# Reviewing a nanobody against a Dyadobacter glyoxalase

The starting design is a 112-residue nanobody (VHH) modelled against a glyoxalase from Dyadobacter, possibly a single domain of that protein. All structures and outcomes here are computed predictions of the binding interface, and none has been measured.

Target sequence: MSENTEILLSLRPVIETEPAINPSEKFQNETLRPILKFQNDTLIRVVRQYAFNRKTKLSQLTEADKKLYITNVLRQDIKLHSLLKGIVIGHFTEEEWLIYIAHEADVNRRISNLILQRLLSNLAEL

Starting design: EVQLVESGGGLVQAGGSLRLSCVASGITLSGDQLAWYRQPPGNERDWVATIDEGGTFYADSVKGRFTVSRDNAKNTLYLQMNSLEPEDTATYYCWDFDYEIWGQGTLVTVSS

In silico complex, binder last:
Amino acid sequence: MSENTEILLSLRPVIETEPAINPSEKFQNETLRPILKFQNDTLIRVVRQYAFNRKTKLSQLTEADKKLYITNVLRQDIKLHSLLKGIVIGHFTEEEWLIYIAHEADVNRRISNLILQRLLSNLAEL
Amino acid sequence: EVQLVESGGGLVQAGGSLRLSCVASGITLSGDQLAWYRQPPGNERDWVATIDEGGTFYADSVKGRFTVSRDNAKNTLYLQMNSLEPEDTATYYCWDFDYEIWGQGTLVTVSS
């Protein structure tokens, strides 16, 4: 077991989840959601800086326009999309990495959806 | 082996039309978030269009002229390009957000 495994696991908050139906949902609930909660503020800061650098005044947009903006930039900008996913993937243990590469497309889709949901749940902080 | 292969590019006069195809092998495109990008000569790749479960989405510069679609039975992503302008000259690439892979590109040249 790598020395990083204990450290990485220790960072994760405890999250109440419903029993998993399948291995993909188990990975989402036990790995992805805790990491996303831990990195919540980092995801927000990255998006705020992204918008600032492009002279978009997010705080001045209506809630509906913020949702549209966030959804659109994740659909268009590969560099932003990959940066946000990298924040999550960077917290994987060796075992979790092996699961990731075996199910890469499914895990990537789940990460992308969870990032979007989390950003849309935090519009007040954007 | 996992690949995306674009085709359908070529030389066309302004006002013309082309249909680009991106055929996948080794993966299934159905349900994936897919996009077209283009790289004009000497420039960076620009986003053109995305298709996902939420619908189709387009850059302002191509809206109304280009249509992205997919045919799941043929495992193929399409880009229908109408009313082409010289500014549309670029190498066009398909991208799969779920597998994070690019095709090799197909060149479109629009002459005035």

Residues are numbered sequentially along each chain, with no antibody numbering scheme. The nanobody sits on a largely helical surface. In CDR2, T50 hydrogen-bonds to the backbone of target R75, D52 forms a salt bridge with that arginine, and F57 packs against it. Binder Y37, W95, F97 and W102 gather around target I78. Y37 also hydrogen-bonds to the backbone of target Q76, a residue that binder W47 leans on.

Further along, binder D32 and D98 pair with target R109, Y99 rests on target A105, and E100 pairs with target K85 while lying near the like-charged E104. Each mutant is built from the current lead, initially this design, and compared with it.

## F97E

Binder F97, in CDR3, packs against target I78 and H81. The mutant's predicted binding is judged far worse, and F97 stays. No reliable pose emerges, plausibly because a carboxylate is costly to bury beside an isoleucine.

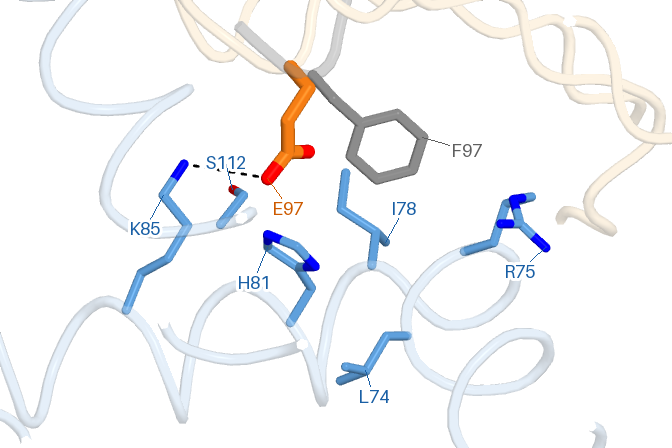
F97E near target I78 and H81, with the old side chain gray, the new one orange and target residues blue. The close-ups each come from a single predicted structure, whose polar contacts are dashed; the discussion ignores those that don't recur across predictions.

## D98Y

Binder D98, in CDR3, packs on target A105 and R109, forms a salt bridge with R109, and hydrogen-bonds through its backbone to N108. The mutant shows better predicted binding and becomes the current lead.

Tyrosine gives up the salt bridge but keeps the other contacts and adds packing on N108, while binder T50 now packs on target R75. A ring lying along the helix seems to be worth more here than the charge pair.

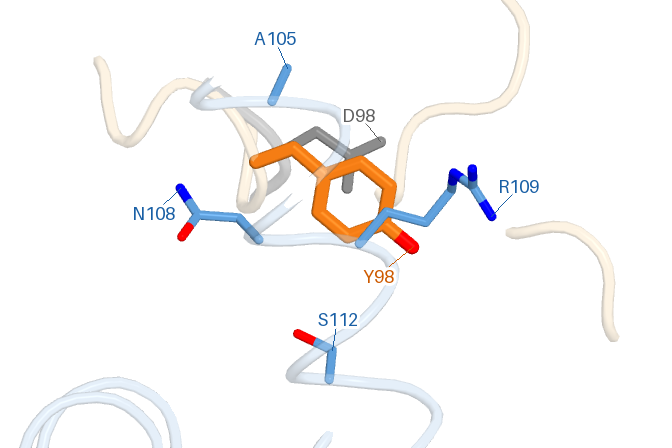
D98Y beside target A105, N108 and R109.

## G54E + Y98E

Binder G54, in CDR2, only grazes target R75, while Y98 lies against target A105, N108 and R109. Modelled binding deteriorates sharply, and neither mutation is kept.

E54 gains a salt bridge with R75. E98 keeps the backbone hydrogen bond but stops packing on N108 and does not pair with R109. Losing the ring may outweigh the new bridge, though the two effects cannot be separated.

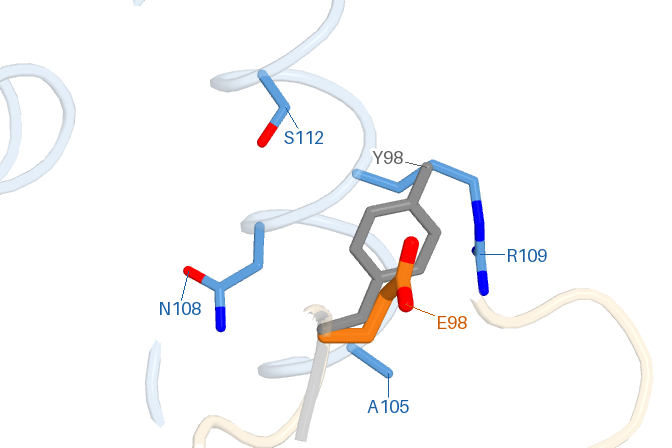
Y98E beside target A105, N108 and R109.

## F57L

Binder F57, in CDR2, packs on target R75. Leucine is predicted to benefit binding, and F57L joins D98Y in the current lead.

L57 touches target N72 as well as R75. Binder Q33 now packs on R75 too, and the backbone of G55 hydrogen-bonds to it. The smaller side chain may let the loop settle more closely around the arginine.

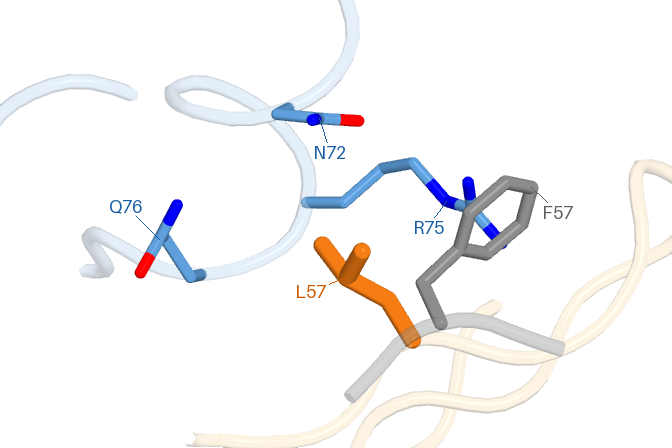
F57L with target N72, R75 and Q76.

## E53D

Binder E53, in CDR2, has no lasting contact with the target. Predicted binding is judged about equivalent, so the lead keeps E53. Aspartate makes no steady contact either, and shortening a side chain outside the interface probably changes little.

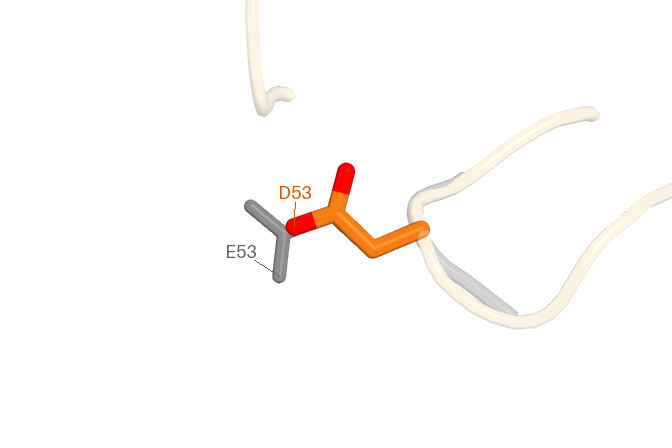
E53D, with no target residue close enough to be drawn.

## F97W

In the current lead, binder F97 packs on target R75, I78 and H81. The tryptophan mutant shows much poorer predicted binding and is set aside.

W97 keeps those partners and also reaches Q76, so the contacts do not explain the drop. The larger ring may fit only with strain.

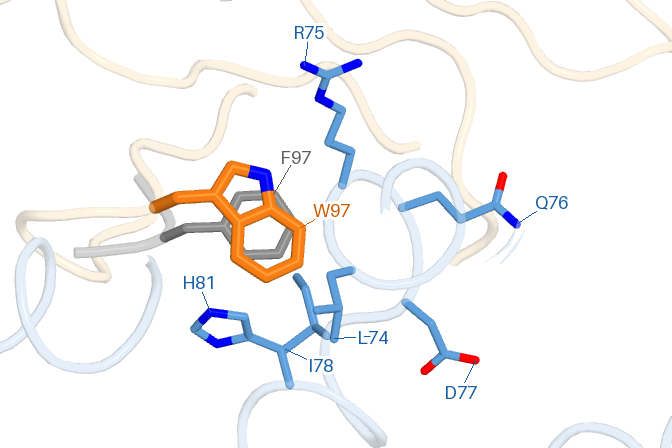
F97W among target R75, Q76, I78 and H81.

## F97K

Lysine replaces the binder ring that lies against target R75, I78 and H81. Computed binding falls steeply, and F97 remains. The mutant has no dependable pose. As with glutamate, a charge probably suits this partly nonpolar site badly.

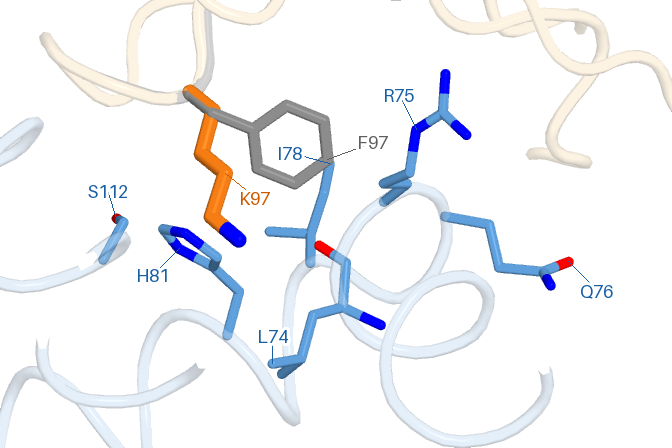
F97K, laid onto the lead's pose, near target R75, I78 and H81.

## E100R

Binder E100, in CDR3, forms a salt bridge with target K85. Arginine is expected to be strongly detrimental to binding and is not adopted. The complex cannot be placed with confidence, perhaps because the reversal turns attraction to K85 into repulsion.

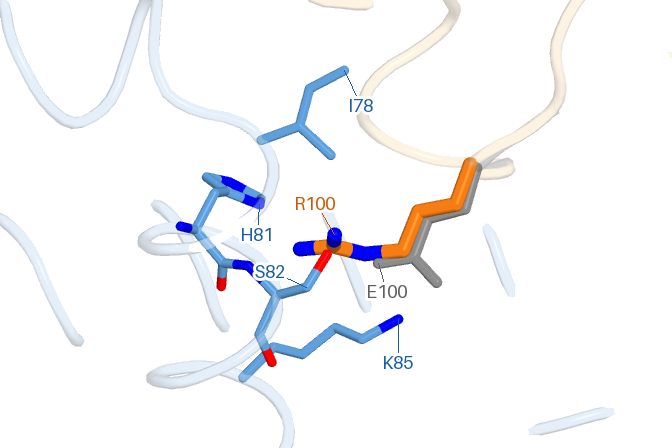
E100R, laid onto the lead's pose, near target H81, S82 and K85.

## F97L

Leucine takes the place of binder F97 against target R75, I78 and H81. Its predicted binding is judged far worse, leaving the lead unchanged.

L97 packs only on H81. Being hydrophobic is apparently not enough, and the site seems to need the reach and flat face of a phenyl ring.

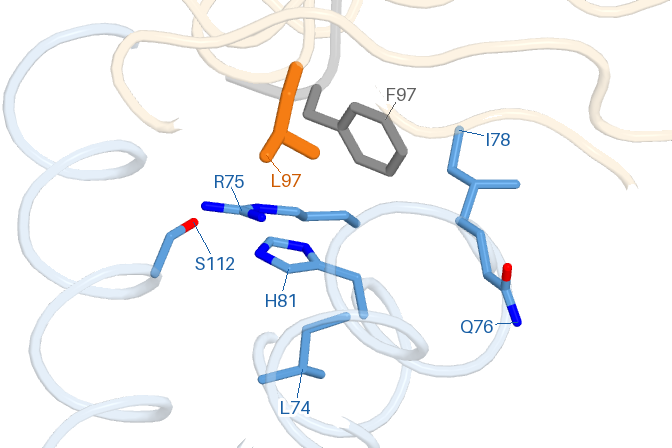
F97L near target R75, I78 and H81.

## E100L

This mutation puts a neutral side chain where binder E100 pairs with target K85. The mutant shows much weaker predicted binding and is dropped.

No trustworthy pose is found. Leucine brings no repelling charge, so this result and E100R together suggest that the salt bridge itself matters.

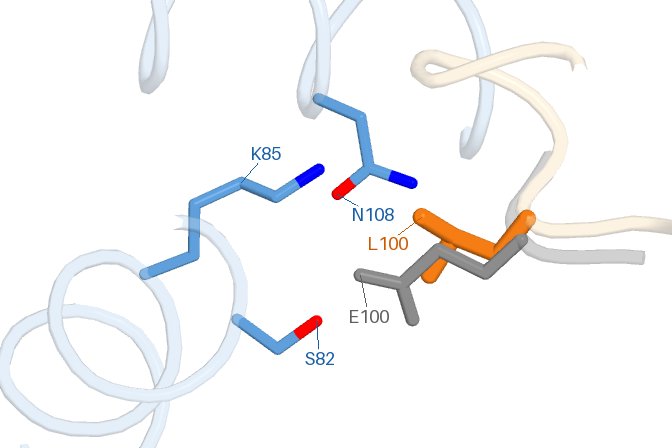
E100L near target S82, K85 and N108.

## Y98G

In the current lead, binder Y98 packs on target A105 and R109 and hydrogen-bonds through its backbone to N108. With glycine, modelled binding deteriorates greatly, so tyrosine stays.

Only the backbone bond survives at this position, and binder Q33 and G55 lose their contacts with target R75. The ring may help steady the whole pose.

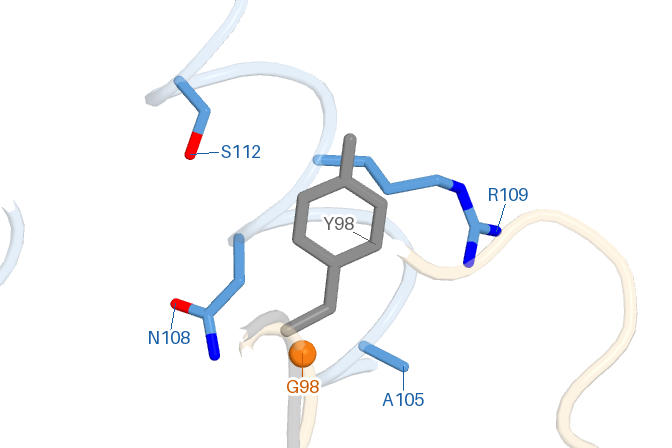
Y98G beside target A105, N108 and R109.

## Y98W

Tryptophan enlarges the binder ring that rests on target A105 and R109. The change is predicted to harm binding severely and is not kept.

W98 packs on R109 and S112, losing both A105 and the backbone bond to N108. The extra bulk probably shifts the residue out of its seat.

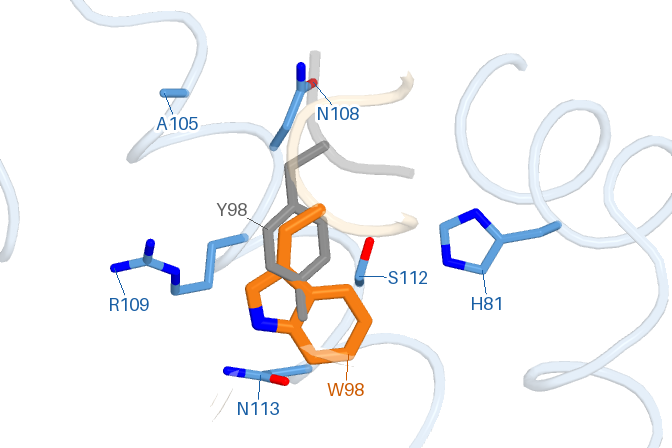
Y98W with target A105, N108, R109 and S112.

## Y98N

Asparagine replaces binder Y98 at its contact with target A105, N108 and R109. Predicted binding is judged far worse, and the lead stands.

N98 merely brushes those residues and target E104, without the backbone bond. A short polar group seems a poor substitute for the ring's surface.

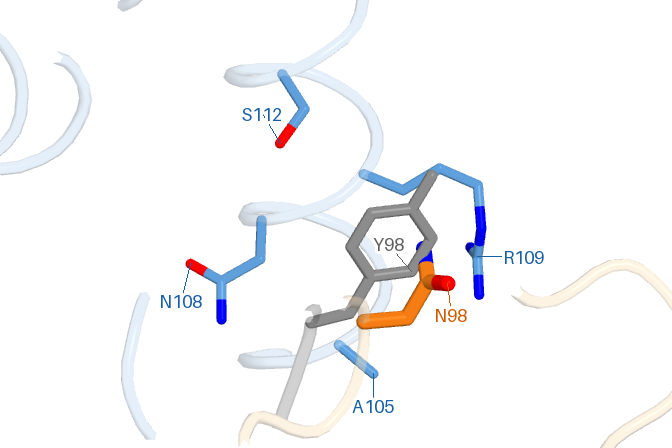
Y98N beside target A105, N108 and R109.

## T50S

Binder T50, in CDR2, packs on target R75 and hydrogen-bonds to its backbone. The serine mutant shows poorer predicted binding, so T50 is retained.

S50 keeps both interactions. Elsewhere, binder Q33 gains a hydrogen bond to the backbone of target L74, and Y98 comes off target A105. These shifts give no clear explanation, though threonine's methyl group may help position the hydroxyl.

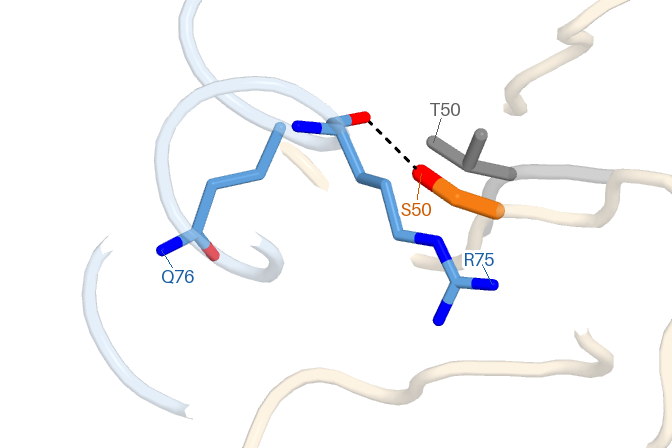
T50S with target R75 and Q76.

## G54S + Y98F

Binder G54 skims target R75, and Y98 contacts target A105, N108 and R109. Computed binding declines, and neither mutation is carried forward.

S54 still only skims R75. F98 keeps the N108 backbone bond and the R109 packing but leaves A105. Either the missing tyrosine hydroxyl or the loss of glycine's flexibility could be responsible.

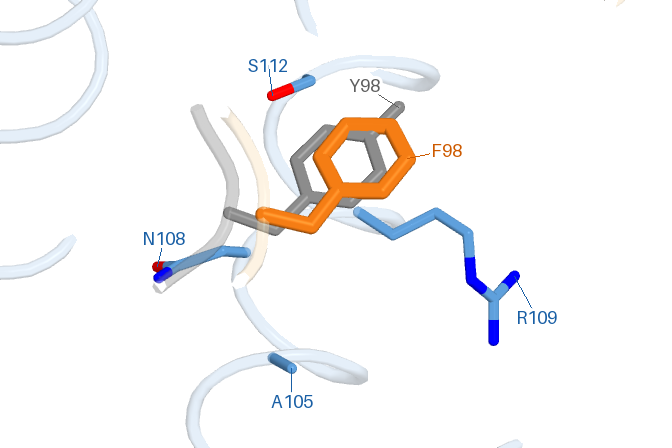
Y98F beside target A105, N108 and R109.

## G55S

The backbone of binder G55, in CDR2, hydrogen-bonds to target R75. Serine is predicted to be detrimental to binding, and glycine stays.

S55 loses that bond and makes only glancing contact with R75. The loop may need a backbone conformation that glycine adopts more easily.

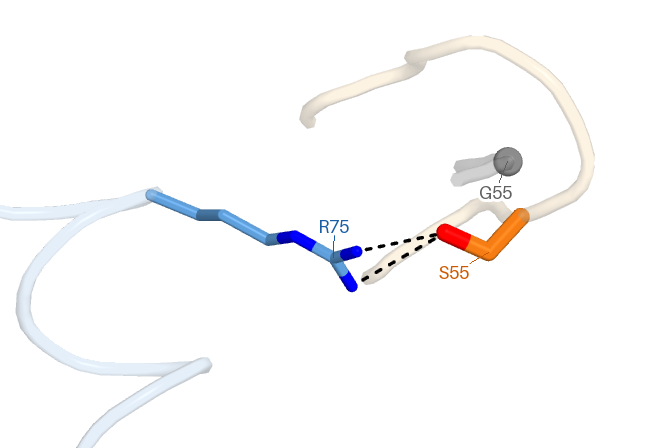
G55S next to target R75.

## F97Y

Tyrosine adds a hydroxyl to the binder ring that packs on target R75, I78 and H81. Predicted binding is judged far worse, and the lead keeps F97.

Y97 still packs on I78 and H81, but trades its R75 packing for a hydrogen bond to that residue's backbone. Binder G55 loses its own bond to R75, suggesting that the hydroxyl disturbs the arrangement around the arginine.

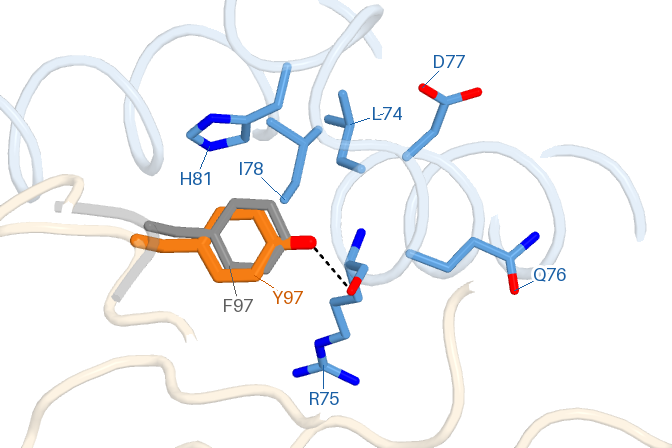
F97Y among target R75, I78 and H81.

## T50V + Y98F

Binder T50 packs on target R75 and bonds to its backbone, while Y98 contacts target A105, N108 and R109. Both mutations remove a hydroxyl. The mutant shows much poorer predicted binding and is discarded.

It has no credible pose. Valine cannot make threonine's side-chain hydrogen bond, which is a plausible cause, but neither mutation is tested alone.

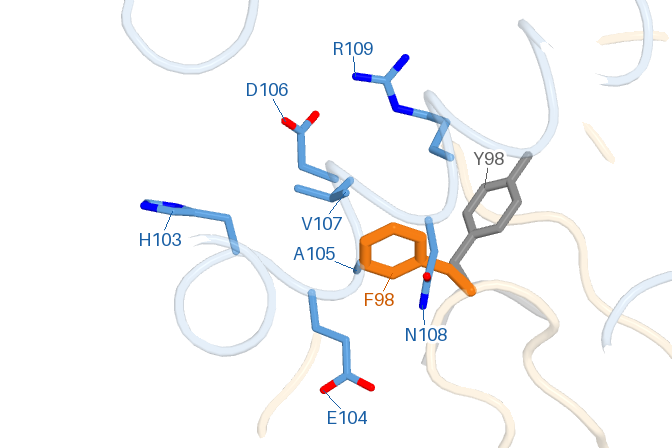
Y98F, laid onto the lead's pose, near target A105, N108 and R109.

## D32Q + Q33M

Both positions are in CDR1. In the current lead, binder D32 no longer has a steady target contact, and Q33 packs on target R75. Modelled binding improves, and the pair enters the lead.

Q32 also stays clear of the target, M33 packs on R75, and binder F97 gains contact with target Q76. Methionine may suit the arginine's aliphatic stem better than glutamine does, but the gain cannot be assigned to either mutation.

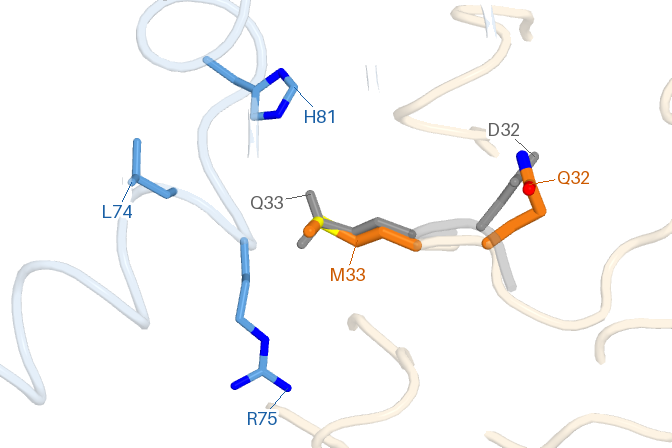
D32Q + Q33M near target L74, R75 and H81.

## The resulting design

The best design overall carries D32Q + Q33M + F57L + D98Y. Its predicted binding is far better than the starting design's, and its interface is modelled with confidence.

Final design: EVQLVESGGGLVQAGGSLRLSCVASGITLSGQMLAWYRQPPGNERDWVATIDEGGTLYADSVKGRFTVSRDNAKNTLYLQMNSLEPEDTATYYCWDFYYEIWGQGTLVTVSS

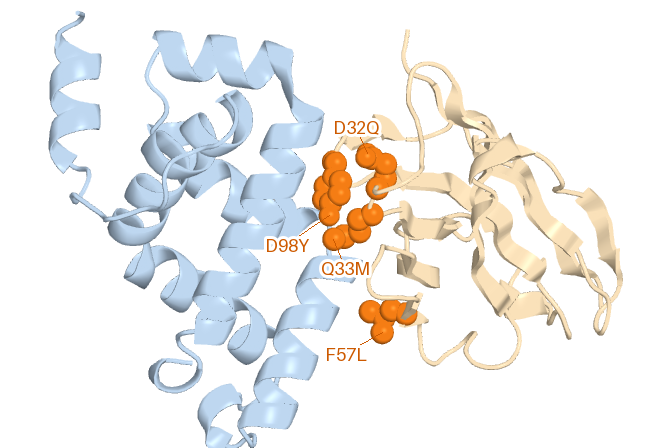
The final complex, with the target pale blue, the binder pale orange and the side chains that differ from the start as orange spheres.

## What this target wants

The predictions favor a binder that closely surrounds target R75. Binder M33 and L57 supply nonpolar packing, D52 a salt bridge, and T50 and G55 hydrogen bonds. Leucine is preferred to phenylalanine at 57, and threonine at 50 and glycine at 55 are both preferred to serine.

Around target Q76 and I78, the modelled interface rests on binder Y37, W47, W95, F97 and W102, of which only F97 is probed. That position favors phenylalanine specifically. Charged residues, leucine, tryptophan and even tyrosine all bring large predicted losses.

At binder position 98 the predictions favor tyrosine, packed on target R109 with its backbone bonded to N108, while neighboring Y99 covers target A105. Glycine, short polar residues and tryptophan are best avoided at 98. Binder position 100 favors glutamate opposite target K85 over a neutral or positive side chain, while position 53 accepts either acidic residue.

An added contact is no guarantee of a gain, since mutants with a new salt bridge, hydrogen bond or packing partner can still fare worse. The predictions favor side chains that fit their site and leave the surrounding contacts intact.